Nanobody mutations against a winged helix-turn-helix regulator

The starting design is a nanobody that sits against a winged helix-turn-helix transcriptional regulator from Actinomycetota. All structures and binding effects described here come from prediction rather than measurement.

Target sequence: MLETSGIARGMYELGALVVDLDSYSARLDGHDLEISGSQLELLAVLIANKHRVMDRDELAKMLGLQHARTVDVLLSSLRHRIGREFVRNVRSRGWIIDATAFAS

Starting nanobody: QVQLQESGGGLVQAGGSLRLSCAASGSILRIVLMGWYRQAPGKEREFVATIDSRGNTYYADSVKGRFTISRDNAKNTVYLQMNSLKPEDTAVYYCAVLAILPDDLDTLDLYWGQGTQVTVSS

Predicted structure:
Amino acid sequence: MLETSGIARGMYELGALVVDLDSYSARLDGHDLEISGSQLELLAVLIANKHRVMDRDELAKMLGLQHARTVDVLLSSLRHRIGREFVRNVRSRGWIIDATAFAS
Amino acid sequence: QVQLQESGGGLVQAGGSLRLSCAASGSILRIVLMGWYRQAPGKEREFVATIDSRGNTYYADSVKGRFTISRDNAKNTVYLQMNSLKPEDTAVYYCAVLAILPDDLDTLDLYWGQGTQVTVSS
């Protein structure tokens, strides 16, 4: 667990997606997502900042990571696990969670 | 690719209202996020409001309760209703759009309008 993470515990919701940083679990349409603790924290950061594009360095800072490349790995693995339509790249700027993909 | 047509700016007295519009056109598959930013003389561009494809809104603290963002999905148009205007709201207002285009389904691009001047006289 990254205790230096800049994101608060608790529940983060977007449509049918629920991320719980107290129990370290995530559900989509009521079905458990089998993703790692770091992927859960990344999702929570993206949900909390769904109104704007988050660049790699900002994501690294929020996640308590020393290297932005680690964010790239987390993003790639998360998108592979849940689908690329849920977390989208913005050319030359960063990443944003796509609310349409999480219909409730 | 994508063109943004802004309108609705102008000169208004303090306490007055204006409604900004921004219509997106071009070869657009879907608009993920629409919003407004503003830049006053000598200041950096600042966030005003956004609205996502689900209708969720978010506002800068300085405009909460006075400004309302909305969108018309059929027209690919975003609006900013600005009430109880103050001289400190004077700025060039920019529309911003994050869109998915048919030729790149994986990566979004950010588009900006040319800006519309809002001047609030005391």

Numbering is sequential along each chain, without an antibody scheme. All mutations are in the binder.

The binder's CDR3 runs along a target strand, with L108 making backbone hydrogen bonds to target N89 and R91. Binder D104 and D109 form salt bridges with target R91, and binder D106 with target R79 and R84. CDR1 and CDR2 meet target H51 and D98 to T100. Each design is built on, and compared with, the best design so far.

1. Q: What do R30F, Y58K and D109F do to the starting design?
A: The calculation strongly disfavors them. No reliable pose emerges, so only the old contacts offer clues. Phenylalanine cannot replace the salt bridges from binder R30 to target D98 or from binder D109 to target R91.

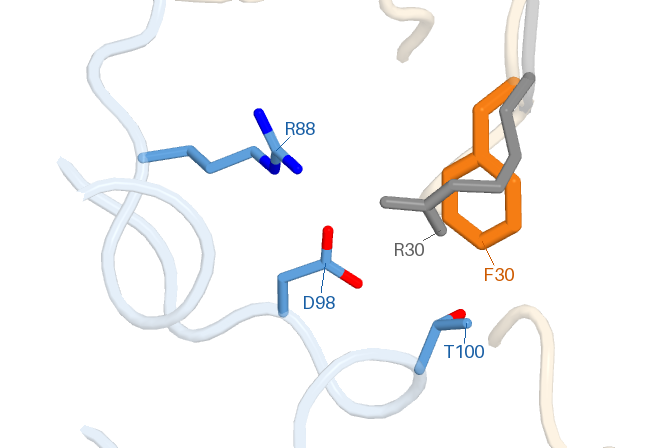
R30F, overlaid on the earlier pose near target R88, D98 and T100, with the old side chain gray, the new one orange and target residues blue. Each close-up shows one of several predicted models, with close polar atoms joined by dashes; some don't hold up in repeat predictions, and the text doesn't count them.

2. Q: How does the combination D106R, T107I and D109G fare?
A: It brings a large predicted loss, with an uncertain pose. Binder R106 would put positive charge near target R79 and R84, and binder G109 has no side chain to pair with target R91. Either could contribute.

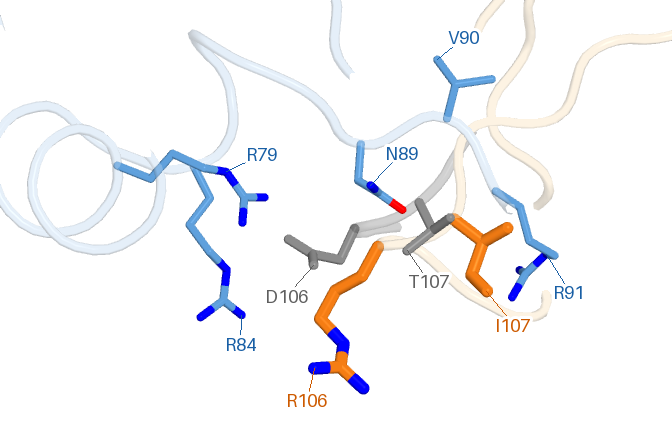
D106R and T107I, overlaid on the earlier pose near target R79, R84, N89, V90 and R91.

3. Q: What follows from V32N, D106W and T107E?
A: Predicted affinity is much lower, and the placement is unreliable. Binder V32 and T107 originally pack against target D98 and N89/R91, respectively. Those fits may suffer, while tryptophan trades the charge of binder D106 for bulk.

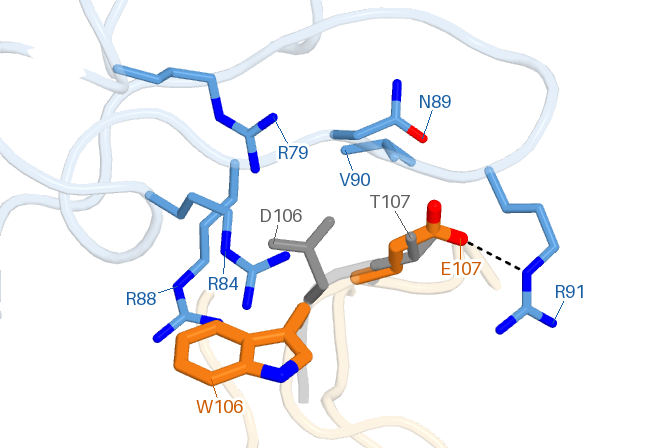
D106W and T107E beside target R79, R84 and R88 to R91.

4. Q: And V32N with D106E and D109Y?
A: The modelled interaction gets far weaker, with no trustworthy pose. Binder E106 stays acidic, so keeping that charge is not enough here. Losing the acid facing target R91, or altering binder V32, may matter.

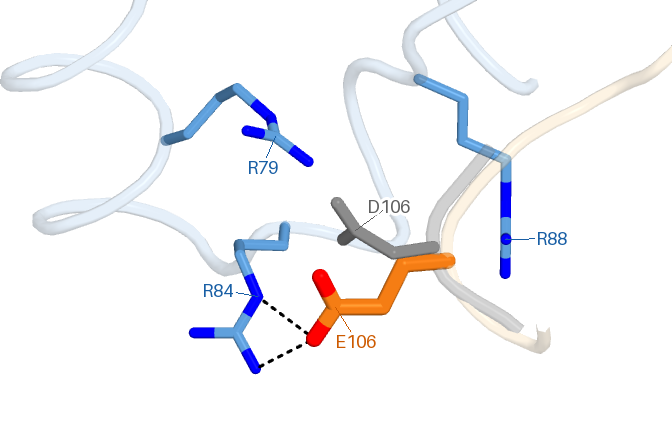
D106E beside target R79, R84 and R88.

5. Q: What is the effect of D109E and L110T?
A: They are favored by the calculation and carried forward. Binder E109 keeps the packing and salt bridge with target R91. Binder T110 still packs against target R93 and adds a hydrogen bond, which leucine's side chain cannot make. This may outweigh the lost salt bridge between binder D106 and target R79.

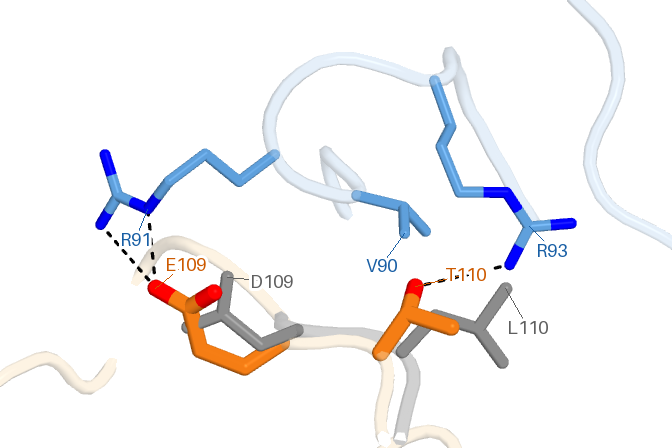
L110T and D109E beside target V90, R91 and R93.

6. Q: How do R30Y, S53Y and P102E compare with design 5?
A: They are expected to reduce affinity sharply, and the pose is unresolved. Binder R30 and S53 both hydrogen-bond to target T100 beforehand, so two bulky rings might disrupt that site. Binder P102 has no stable target contact, though it may shape CDR3.

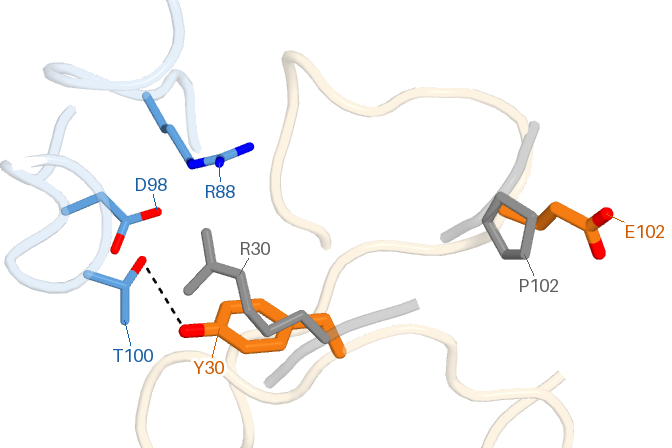
R30Y and P102E, shown with target R88, D98 and T100.

7. Q: What happens with R30Y and V32L?
A: The result is a large predicted loss. Binder Y30 hydrogen-bonds to target D98 and T100 but gives up the salt bridge. Binder L32 reaches target I96, while binder L98 loses that contact. Binder S53 and N56 also lose contact with target T100 and K50, respectively. The larger leucine may displace its neighbors.

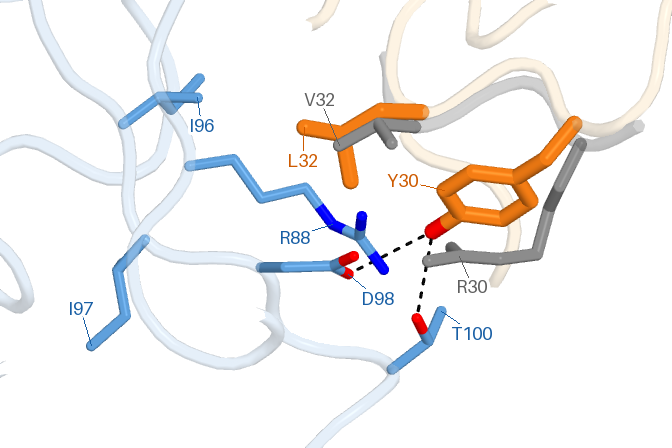
R30Y and V32L beside target R88, I96, I97, D98 and T100.

8. Q: What about pairing V32L with S53Y?
A: The pair is heavily disfavored by the calculation. Binder L32 again reaches target I96, and binder Y53 rests against target T100 without serine's hydrogen bond. Binder Y58 gains contact with target K50, but binder N56 loses it, and binder R54 leaves target A99. Extra bulk seems to shift CDR2.

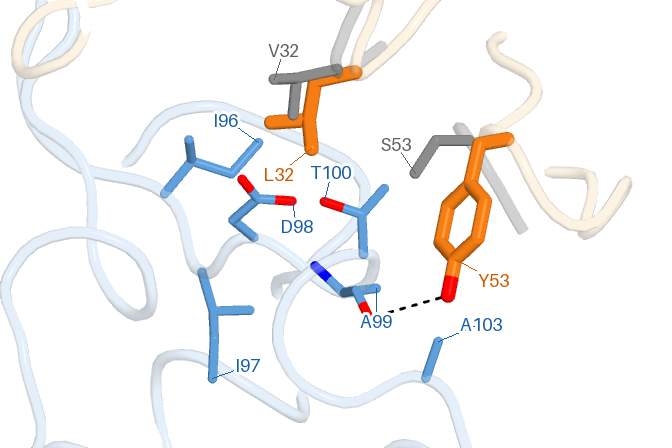
V32L and S53Y beside target I96 to T100 and A103.

9. Q: How do V32L, S53Y and N56S fare together?
A: Predicted affinity is lower than for design 5. Binder Y53 still lacks the hydrogen bond to target T100, and packing is lost at binder R30, R54 and D106. However, binder S56 hydrogen-bonds to target K50. Only N56S separates this from design 8, so the smaller loss suggests that serine helps.

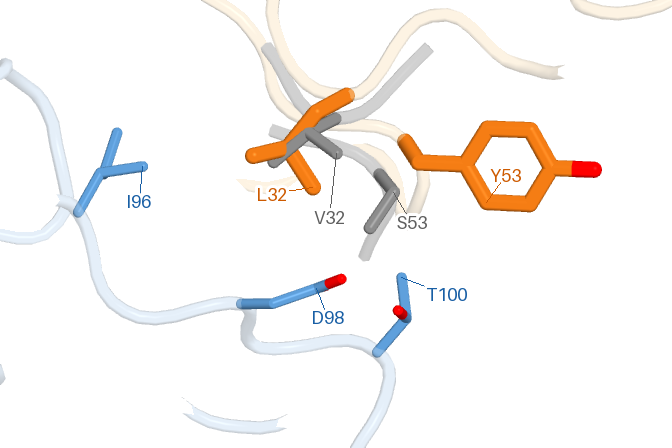
V32L and S53Y beside target I96, D98 and T100.

10. Q: What comes of N56R, D104V and E109I?
A: The modelled interaction gets much weaker and has no dependable pose. Both binder acids that pair with target R91 become hydrophobic, and binder R56 would bring like charge toward target K50. Poorer charge matching is a plausible cause.

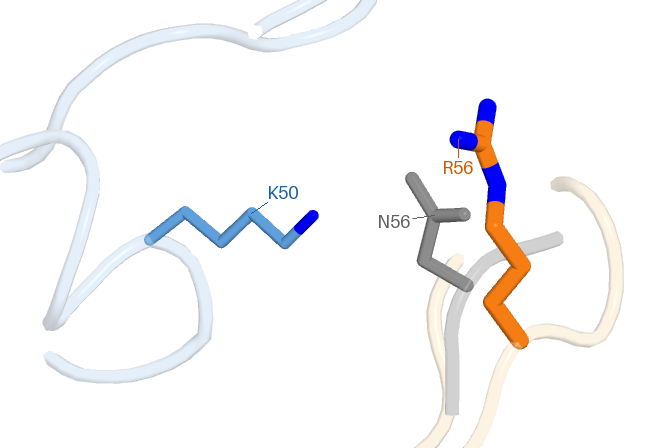
N56R beside target K50.

11. Q: What do Y58N, L108W and T110W do?
A: They give a steep predicted loss and a doubtful pose. Tryptophans may crowd the strand where binder L108 packs against target R88 and V90 and binder T110 meets target R93. Binder position 58 also loses the ring that contacts target H51.

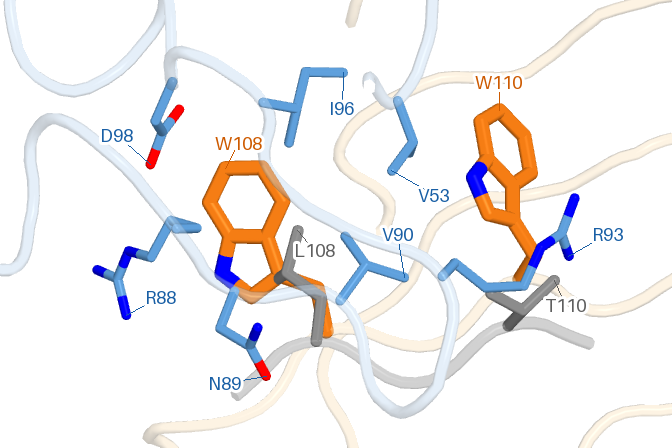
L108W and T110W beside target V53, R88 to V90, R93, I96 and D98.

12. Q: How does the design respond to Y58E, D106Y and T107Q?
A: Predicted affinity is far lower. Binder E58 still touches target H51, and binder Q107 adds a hydrogen bond to target N89. Binder Y106 packs against target R84 without a salt bridge, and binder N56 leaves target K50. These modest contact changes do not fully explain the drop.

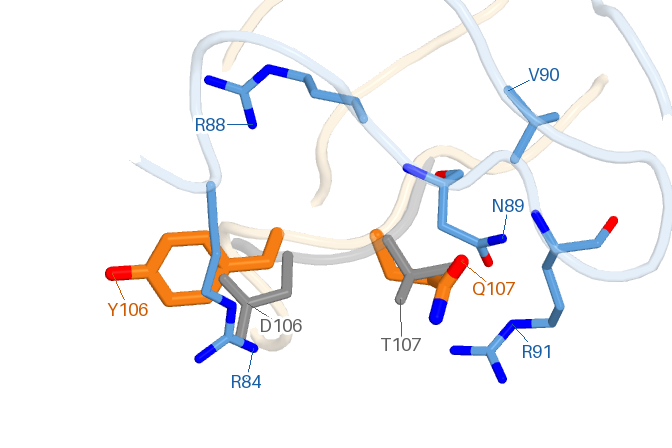
D106Y and T107Q beside target R84 and R88 to R91.

13. Q: What is the outcome of V32S and D106T?
A: They are expected to reduce affinity greatly. Binder S32 only grazes target D98, while binder T106 leaves target R84 and makes only faint contacts nearby. Binder S53 and R54 lose contact with target T100 and A103, respectively. The interface appears to loosen in both regions.

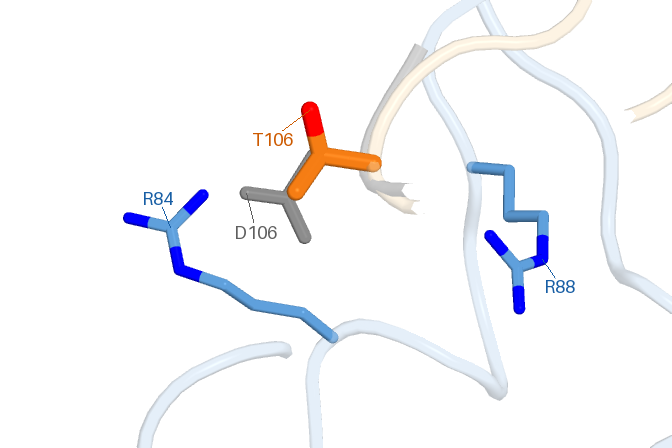
D106T beside target R84 and R88.

14. Q: Where do R30Y, R54V and N56S lead?
A: They yield a predicted gain and become the best design so far. Binder Y30 hydrogen-bonds to target D98 and T100, and binder V54 keeps contact with target A99 but not A103. Binder S56 hydrogen-bonds to target K50, as in design 9. Removing two arginines may also suit this basic surface, but no single mutation can take the credit.

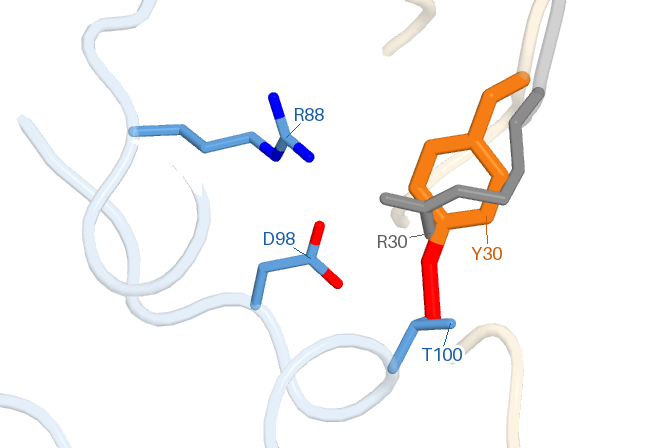
R30Y beside target R88, D98 and T100.

15. Q: How do S53N, S56W and Y58R compare with design 14?
A: The calculation disfavors them by a wide margin, and the pose is uncertain. The binder serines that hydrogen-bond to target T100 and K50 both give way to larger residues. Binder R58 might also be repelled near target K50 and H51.

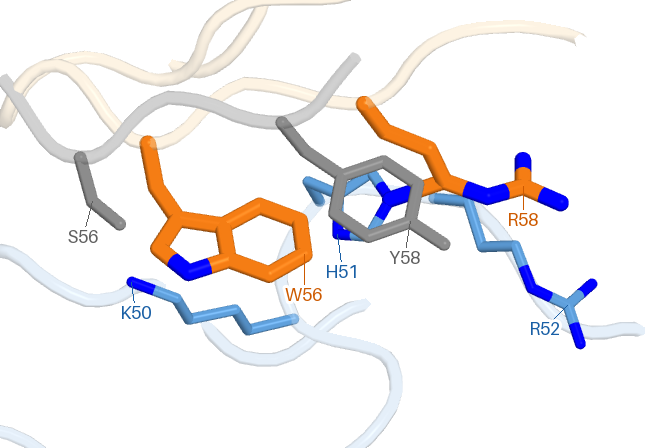
Y58R and S56W beside target K50, H51 and R52.

16. Q: What do L29Y, Y30R and D106V change?
A: The modelled interaction gets stronger, and they are kept. Binder R30 regains its salt bridge with target D98, despite lying near target R88. Binder V106 exchanges a salt bridge with target R84 for packing against it, plus a backbone hydrogen bond to target R88. Binder Y29 makes no lasting target contact. The individual contributions remain unknown.

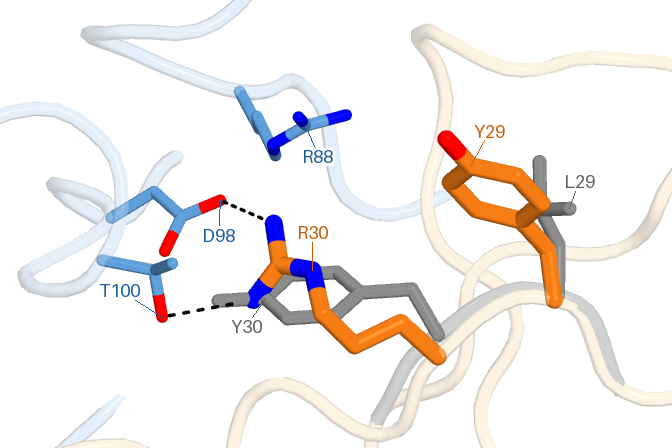
Y30R and L29Y, shown with target R88, D98 and T100.

Design 16 is the overall best, carrying L29Y, R54V, N56S, D106V, D109E and L110T. Its interface is modelled with confidence, and its predicted affinity is much higher than the starting design's.

Final nanobody: QVQLQESGGGLVQAGGSLRLSCAASGSIYRIVLMGWYRQAPGKEREFVATIDSVGSTYYADSVKGRFTISRDNAKNTVYLQMNSLKPEDTAVYYCAVLAILPDDLVTLETYWGQGTQVTVSS

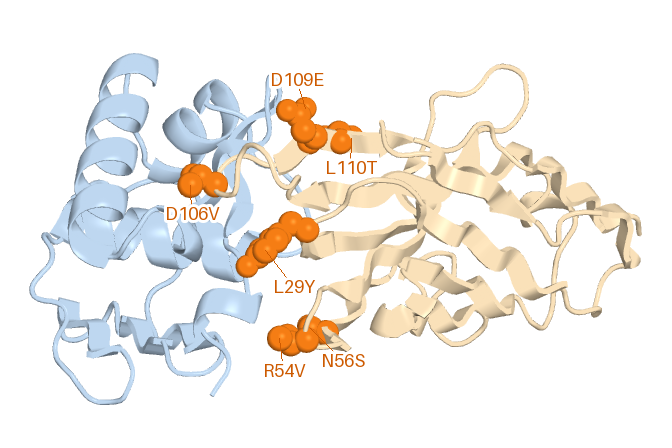
The final complex, with the target pale blue, the binder pale orange and side chains that differ from the start as orange spheres.

The predictions favor a CDR3 that pairs with the target strand from R88 to R91. Binder L98, I100 and L108 supply aliphatic packing, binder D104 and E109 supply acids for target R91, and binder T110 hydrogen-bonds to target R93. Binder position 106 need not be acidic: valine appears in the best design, although threonine and larger residues appear only in predicted losses.

In CDR1 and CDR2, the favored arrangement has binder R30 and V32 against target D98, and small hydroxyl side chains at binder 53 and 56 for target T100 and K50. Binder D52 also pairs with target K50, binder V54 touches target A99, and binder Y58 rests on target H51. Tyrosine is workable at binder 30 in one combination.

The calculations argue against removing the acids facing target R91, adding positive charge near target K50 or R84, or placing tryptophans along the strand. Every design that replaces binder V32, S53, Y58 or T107 is also disfavored. Because mutations come in groups, these are patterns rather than isolated effects.